Side-chain replacements in a minibinder for an Acidianus DUF3211 protein

The starting design was a helical minibinder of 92 residues, modeled against a DUF3211 domain-containing protein from Acidianus. All structures and effects on binding described here were computed, and none was tested experimentally.

Target sequence: MIKEELLLYIKEGRKEDFLKKISSILPPSDDVSISLGKMGLYEYVIDRNGFSLIQMAEDEYLPYLSSNEKRIEFHQIPKTLIEKIDYVKVLEQLKSILEQFGGRDKKYSSLAKEVGELIEALRN

Starting binder: QSEGERQVFYFMMRLLDNSNDAEIIEKIEEQLRLSKRALNQHRREPAERDPAEEAILEEVIEGLEEHLALFRRGEGREHALRKRREAEAAAQ

Predicted starting complex, target first:
């Protein structure tokens, strides 16, 4: 069960394993990602294919079309963002995405339920 | 002309000058992916939702999809060049 595996990674502080597991659970849609945070014009995200860096430009004419994306490895994510990971916030984004896809495939509804149980266990 | 339509227009004009059709398709696909991710993330954060920002992102996505479909059919460059000529004529 994903709930027990994720809880193990959280308790043992295995942040890379946690994030990689989250990535593997995400639906394989190109428009789905979870933000790990921003540092200036850089935003770090995870999607089904791993980690990405989104670099935003300050562009007066194209504020919504001036970004680019580059694949990165876990070690390229700033340690300050990794150390500040809020597991509950990441899991809440994951749950919301899984619920969105649950109408298309029941496995995502089941996964969303497991993630919800984990979130509640962490809040106790 | 909406703000999203205006941004797509300037985006396409820059690409026409600097890229072949295959490169344009790749850049549209990249920006479409990024715009859809931004819209979905914006919708998941209700405390920071802004209907005007959502509308712009939706307009951007619609315009990019229109140009992408045209480029995939081999009609994209001529369509975009026609829009450029129309905009230049309107500015006179």
């Amino acid at each position: 069960m994903i709930k027990e595996e994720l809880l193990l990674y959280i308790k043992e502080g295995r942040k890379e394993d946690f994030l990689k597991k989250i990535s593997s659970i995400l639906p394989p849609s190109d428009d789905v990602s979870i933000s790990l945070g921003k540092m200036g014009l850089y935003e770090y995200v995870i999607d089904r294919n791993g980690f990405s860096l989104i670099q935003m430009a300050e562009d007066e004419y194209l504020p919504y079309l001036s970004s680019n994306e580059k694949r990165i490895e876990f070690h390229q994510i700033p340690k300050t963002l990794i150390e500040k990971i809020d597991y509950v916030k990441v899991l809440e984004q994951l749950k919301s995405i899984l619920e969105q896809f649950g109408g298309r495939d029941k496995k995502y509804s089941s996964l969303a339920k497991e993630v919800g149980e984990l979130i509640e266990a962490l809040r106790n | 002309q909406s703000e999203g339509e205006r941004q797509v227009f300037y985006f396409m004009m820059r690409l026409l000058d600097n890229s072949n059709d295959a490169e344009i398709i790749e850049k549209i696909e990249e920006q479409l992916r990024l715009s859809k991710r931004a819209l979905n993330q914006h919708r998941r954060e209700p405390a920071e939702r802004d209907p005007a920002e959502e509308a712009i992102l939706e307009e951007v996505i619609e315009g990019l999809e229109e140009h992408l479909a045209l480029f995939r059919r081999g009609e994209g460059r001529e369509h975009a060049l026609r829009k450029r000529r129309e905009a230049e004529a309107a500015a006179q």

The binder's first and third helices met a target loop bearing Tyr61, Leu62, Tyr64 and Leu65. Its second helix lay across an acidic patch formed by the target's Asp30, Asp31, Asp47 and Glu69. Replacements were made only in the binder, each set in the running best, which at first was the starting design.

With the running best as the baseline, methionine in place of Arg6, isoleucine in place of Leu57 and glutamine in place of Val60 sharply lowered predicted affinity. No reliable pose emerged. Arg6 had hydrogen-bonded to the backbone of target Tyr61, which methionine's side chain cannot do, and polar glutamine may have suited target Leu65 less well than valine.

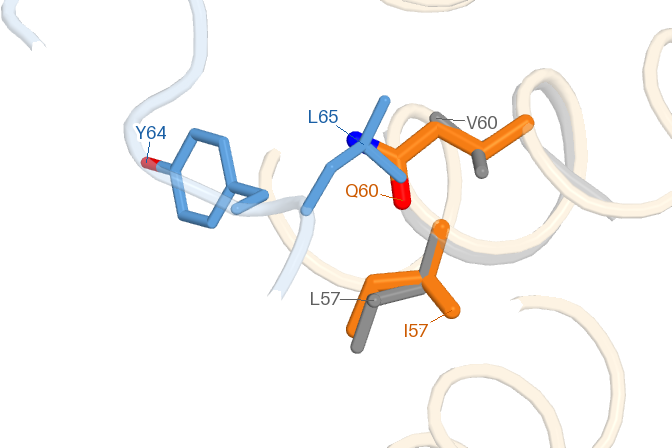
Glutamine in place of Val60 and isoleucine in place of Leu57 near target Tyr64 and Leu65, with old side chains gray, new ones orange and target residues blue. Dashes in these pictures mark polar contacts in a single prediction; the text follows the consensus of the predictions, so the two can differ.

Introduced into this binder, phenylalanine in place of Gln7 and lysines in place of Glu30 and Glu53 were a large predicted setback. The placement became uncertain. Gln7 and Glu30 had hydrogen-bonded to the target backbone at Tyr64 and Glu69 respectively, and both bonds were plausibly at risk.

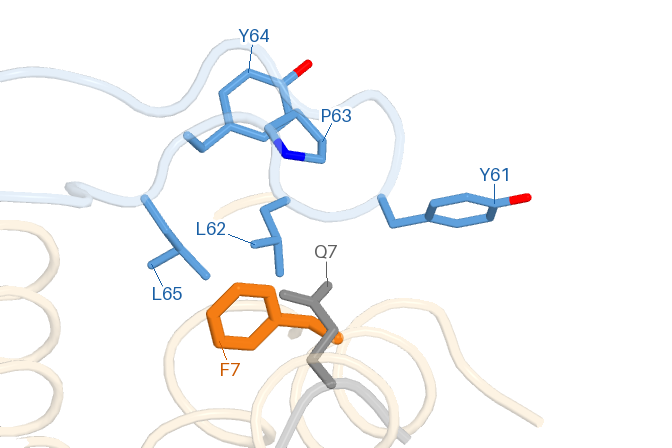
Phenylalanine in place of Gln7, beside target Tyr61 through Leu65.

Proline in place of Leu34, with phenylalanine in place of Leu57, was likely a setback. The model settled on no clear arrangement. Leu34 had nestled against target Ile54 and Ser67 through Glu69, and proline could have disturbed both that packing and the second helix.

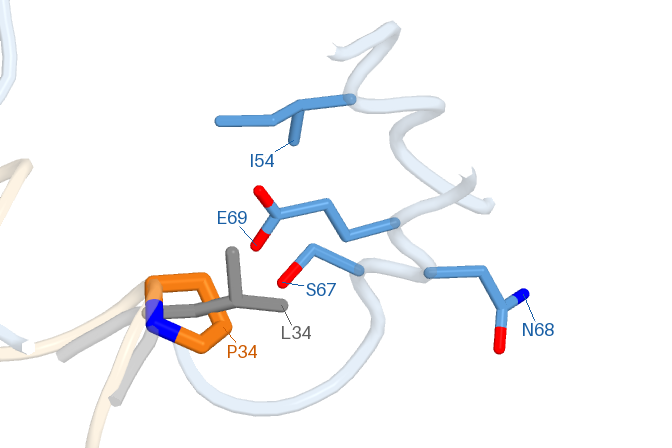
Proline in place of Leu34, near target Ile54, Ser67, Asn68 and Glu69.

The next variant carried phenylalanine in place of Gln7 and histidines in place of Arg14 and Gln41, and was predicted to bind far more loosely than the running best. Its pose was unresolved. Gln41 had only grazed the target, so likelier causes were removing Gln7's hydrogen bond or Arg14's salt bridge to target Asp59.

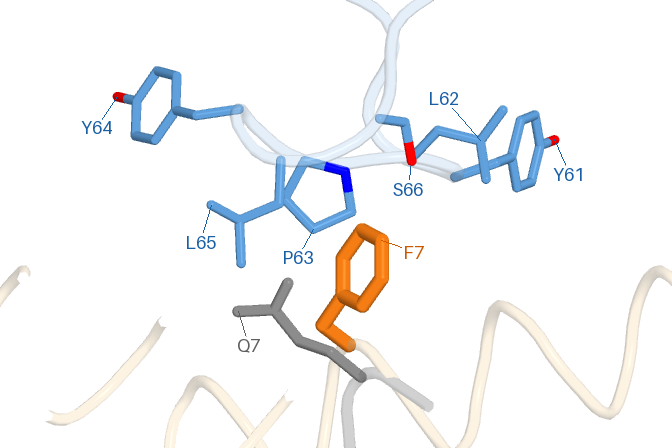
Phenylalanine in place of Gln7, alongside target Tyr61 through Ser66.

Against the same baseline, histidines in place of Arg33 and Leu57, with glutamine in place of Leu34, greatly reduced computed affinity. No dependable complex was modeled. Mostly uncharged histidine was probably a poor substitute in Arg33's salt bridge to target Glu69, and two packing leucines had become polar.

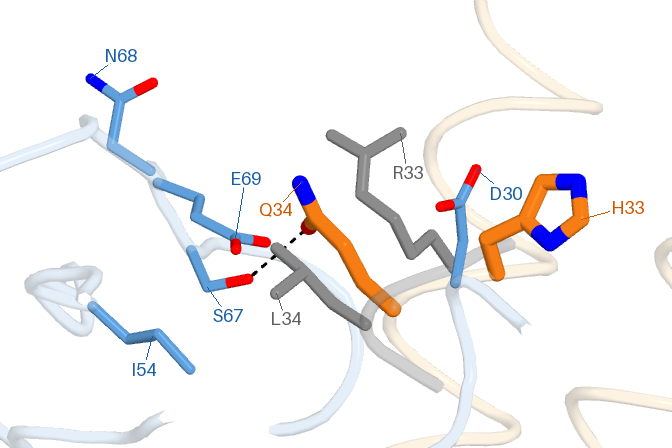
Glutamine in place of Leu34 and histidine in place of Arg33, near target Asp30, Ile54 and Glu69.

In this binder, valine in place of Gln31 and lysine in place of Arg33 were a major setback for predicted binding. The binder could not be placed with confidence. Lysine kept the charge, but valine's side chain could not reproduce Gln31's hydrogen bond to the backbone of target Ser67.

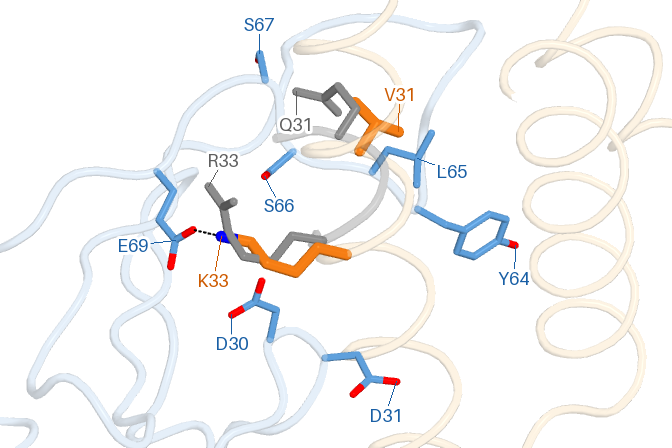
Valine in place of Gln31 and lysine in place of Arg33, near target Asp30, Ser67 and Glu69.

Alanine in place of Arg14, isoleucine in place of Lys36 and phenylalanine in place of Leu64 were likely a severe setback. Again the pose was uncertain. Positive charges had been removed beside target Asp59 and Asp31, and a bulkier group stood where leucine had touched target Leu65.

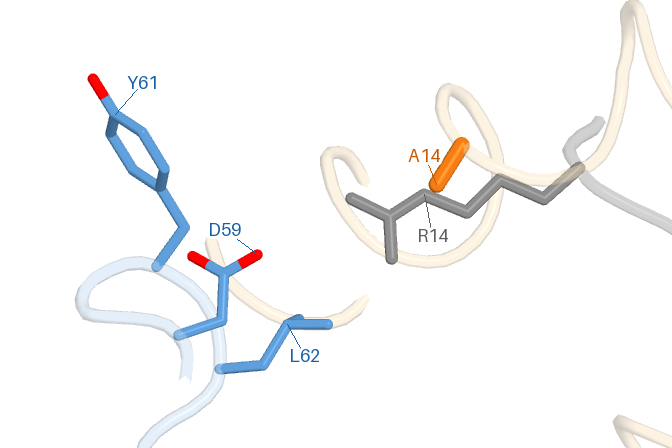
Alanine in place of Arg14, near target Asp59, Tyr61 and Leu62.

Evaluated next were tyrosine in place of Glu30, glutamate in place of Lys36 and proline in place of Glu53, giving a looser predicted binder than the running best. No trustworthy pose resulted. Glutamate might have repelled target Asp31, and proline might have distorted the third helix near target Tyr64.

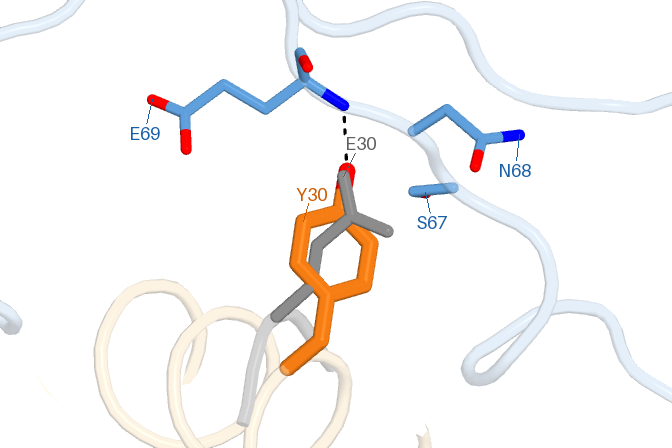
Tyrosine in place of Glu30, beside target Ser67, Asn68 and Glu69.

Relative to the running best, arginine in place of Ala38, isoleucine in place of Val60 and phenylalanine in place of His79 raised predicted affinity greatly. Arg38 reached target Tyr64, where alanine had made no steady contact, and Ile60 touched both that ring and target Leu65, whereas valine had met only the leucine. Phe79 made no lasting contact. Fuller enclosure of Tyr64 probably outweighed the contacts lost by binder Tyr10 and Leu64. All three replacements were carried forward.

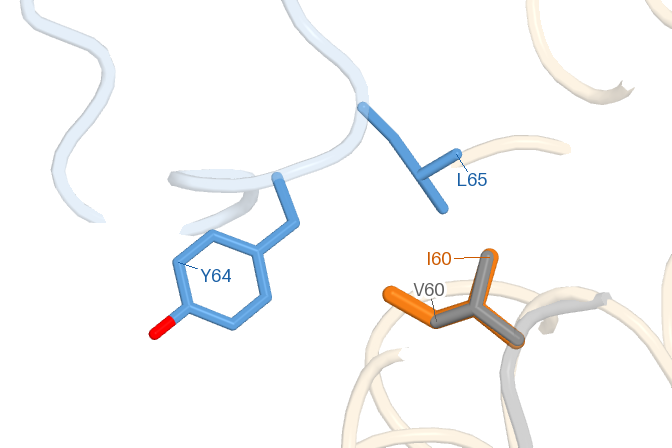
Isoleucine in place of Val60, beside target Tyr64 and Leu65.

Introduced into the new running best, arginine in place of Tyr10, leucine in place of Phe11 and serine in place of His42 were a predicted improvement. Tyr10 had by then only brushed target Leu62. Arg10 lay against target Tyr61 and Leu62 and hydrogen-bonded to the Tyr61 backbone, as binder Arg6 ceased to. Leu11 preserved the packing on target Leu62 and Leu65, and Ser42 had no steady partner. All three were kept, though their shares of the gain were unknown.

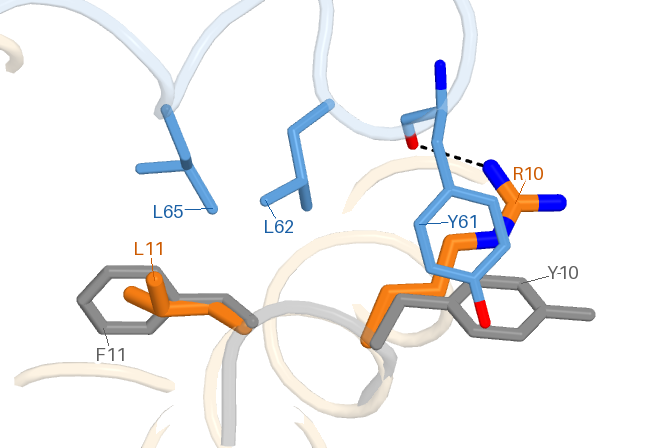
Leucine in place of Phe11 and arginine in place of Tyr10, near target Tyr61, Leu62 and Leu65.

Phenylalanine in place of Gln7, tyrosine in place of Arg10 and glutamine in place of Glu30 were likely a large setback. Phe7 and Tyr10 still packed on the target loop, but the hydrogen bonds from all three positions to the target backbone disappeared. New ones from binder Lys27 and Gln31 apparently did not compensate.

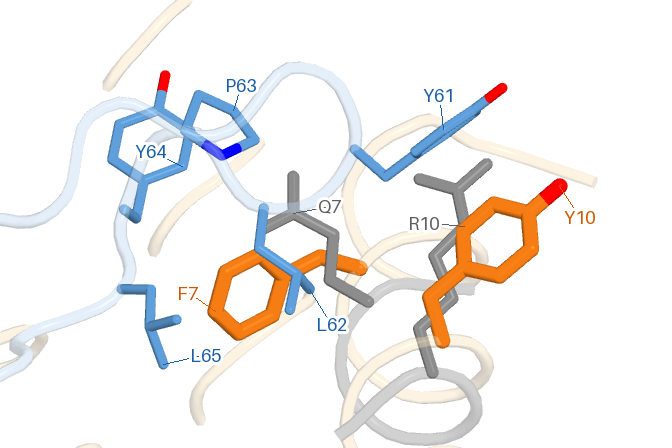
Phenylalanine in place of Gln7 and tyrosine in place of Arg10, along target Tyr61 through Leu65.

Histidines in place of Arg33 and Leu34, with alanine in place of Glu45, came next, and the resulting binder was modeled as much looser than the running best. His33 lacked the salt bridge to target Glu69, His34 no longer reached target Ile54, and binder Glu30 lost its hold. Glu45 had scarcely touched the target, so the histidines were the likelier cause.

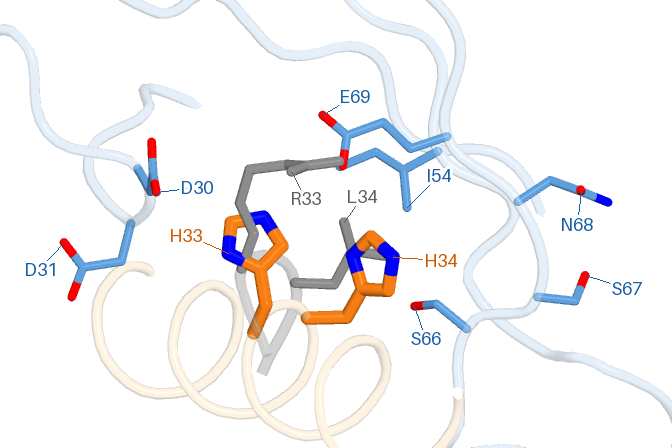
Histidines in place of Leu34 and Arg33, near target Asp30, Ile54 and Ser66 through Glu69.

Compared with the running best, leucine in place of Arg33 and serine in place of Ile56 steeply lowered expected affinity. Both kept their packing partners, target Asp30 and Tyr64 respectively, but the salt bridge to target Glu69 was gone. Serine also presumably covered less of the ring.

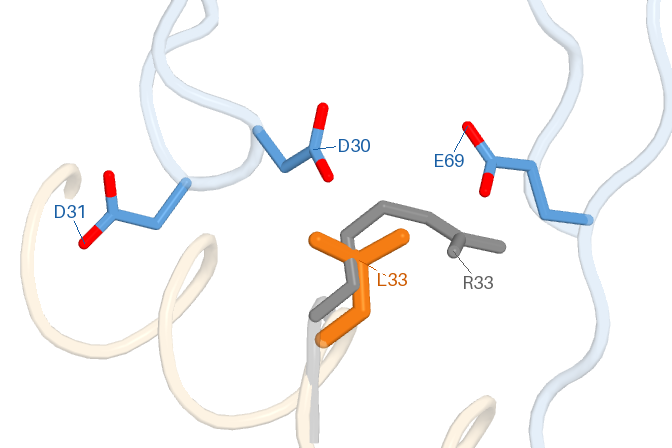
Leucine in place of Arg33, near target Asp30, Asp31 and Glu69.

Introduced together, phenylalanine in place of Leu11, alanine in place of Arg38 and serine in place of Asn40 were a predicted setback. Phe11 packed much as leucine had, and Ser40 still hydrogen-bonded to target Asp31, though no longer to its backbone. Both position 38 and binder Leu57 lost contact with target Tyr64, again suggesting that enclosing the ring mattered.

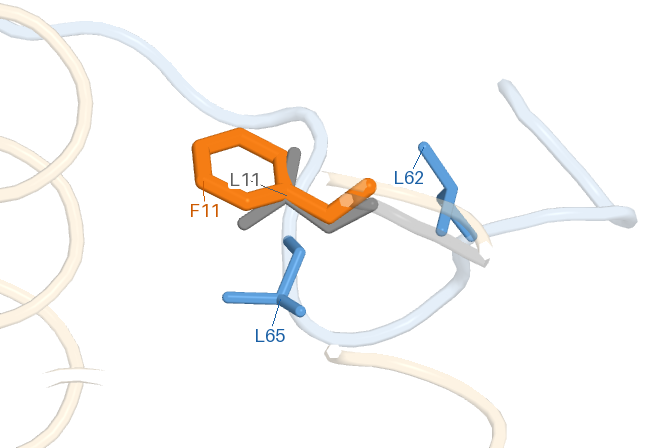
Phenylalanine in place of Leu11, beside target Leu62 and Leu65.

Lysine in place of Gln41, with aspartate in place of Glu53, was likely an improvement. Glutamate had only packed against target Tyr64, whereas the shorter aspartate also hydrogen-bonded to it. Lys41 made no steady contact, while binder Arg44 traded a hydrogen bond to target Ser33 for packing on target Gln100. The bond to Tyr64 may have helped, and both replacements entered the running best.

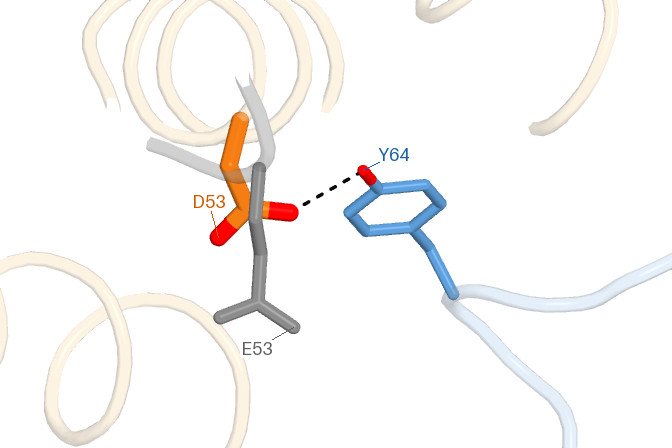
Aspartate in place of Glu53, beside target Tyr64.

Under evaluation next were isoleucine in place of Gln7 and valine in place of Arg44, and the binder was predicted to be far looser than the running best. Ile7 gained contact with target Leu65 but lost the hydrogen bond to the Tyr64 backbone. Valine seemed too short to replace arginine's packing on target Ser96, Ile97 and Gln100.

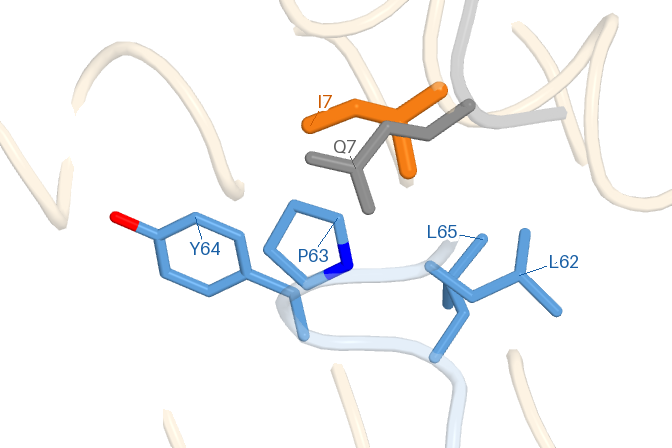
Isoleucine in place of Gln7, near target Leu62 through Leu65.

With the running best as the baseline, isoleucine in place of Leu11, glutamate in place of Arg33 and methionine in place of Leu57 lowered predicted affinity drastically. No convincing pose remained. Two replacements were conservative, but glutamate put a negative charge near target Asp30 and Glu69, making repulsion a plausible cause.

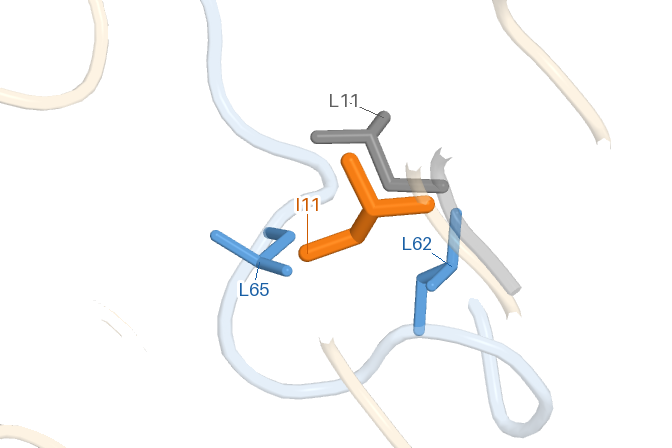
Isoleucine in place of Leu11 near target Leu62 and Leu65, with the variant laid onto the earlier design's pose.

Introduced into this binder, tyrosine in place of Arg10 and glutamate in place of Asp53 were roughly neutral for predicted binding. Both kept their packing but lost their hydrogen bonds, to target Tyr61 and Tyr64 respectively, while binder Gln7 gained contact with target Leu62. Neither bond therefore appeared essential, and the contacts left the earlier gains partly unexplained. The running best stood.

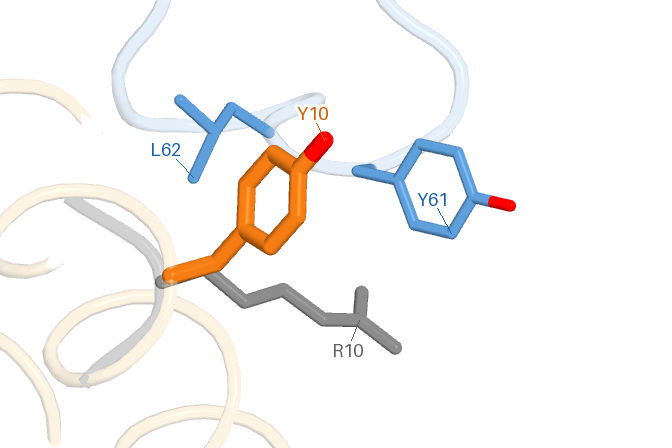
Tyrosine in place of Arg10, beside target Tyr61 and Leu62.

The best design overall carried Arg10, Leu11, Arg38, Lys41, Ser42, Asp53, Ile60 and Phe79. Its modeled interface was confident, and it was predicted to bind far better than the start.

Final binder: QSEGERQVFRLMMRLLDNSNDAEIIEKIEEQLRLSKRRLNKSRREPAERDPADEAILEEIIEGLEEHLALFRRGEGREFALRKRREAEAAAQ

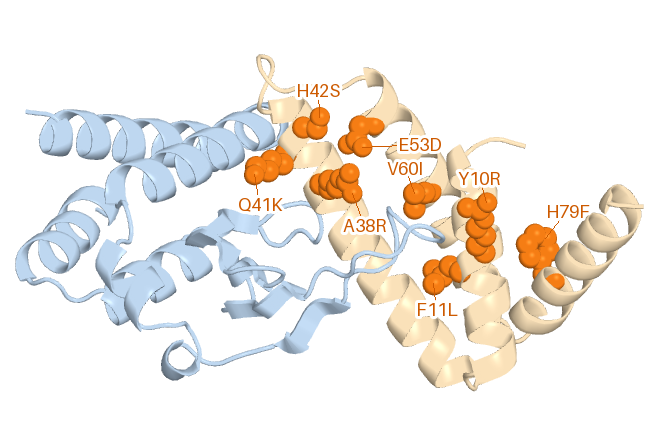
The whole final complex, with the target pale blue, the binder pale orange and side chains that differ from the start as orange spheres.

Because replacements always came in groups, preferences at single positions remained inferences. The predictions favored surrounding target Tyr64 and Leu65 with hydrophobic binder residues at 11, 56, 57 and 60, joined by a long arginine at 38. They favored positive charge toward the target's acidic residues, from Arg14, Arg33 and the never-varied Arg37, along with leucine at 34 and a far-reaching Arg44. Gln7, Glu30 and Gln31 supplied hydrogen bonds to the target backbone, while position 10 tolerated arginine or tyrosine and position 53 either acid. The predictions disfavored hydrophobic residues at 7, any tested substitute for Arg33, polar residues at 34, prolines within the contacting helices and negative charge facing the acidic patch.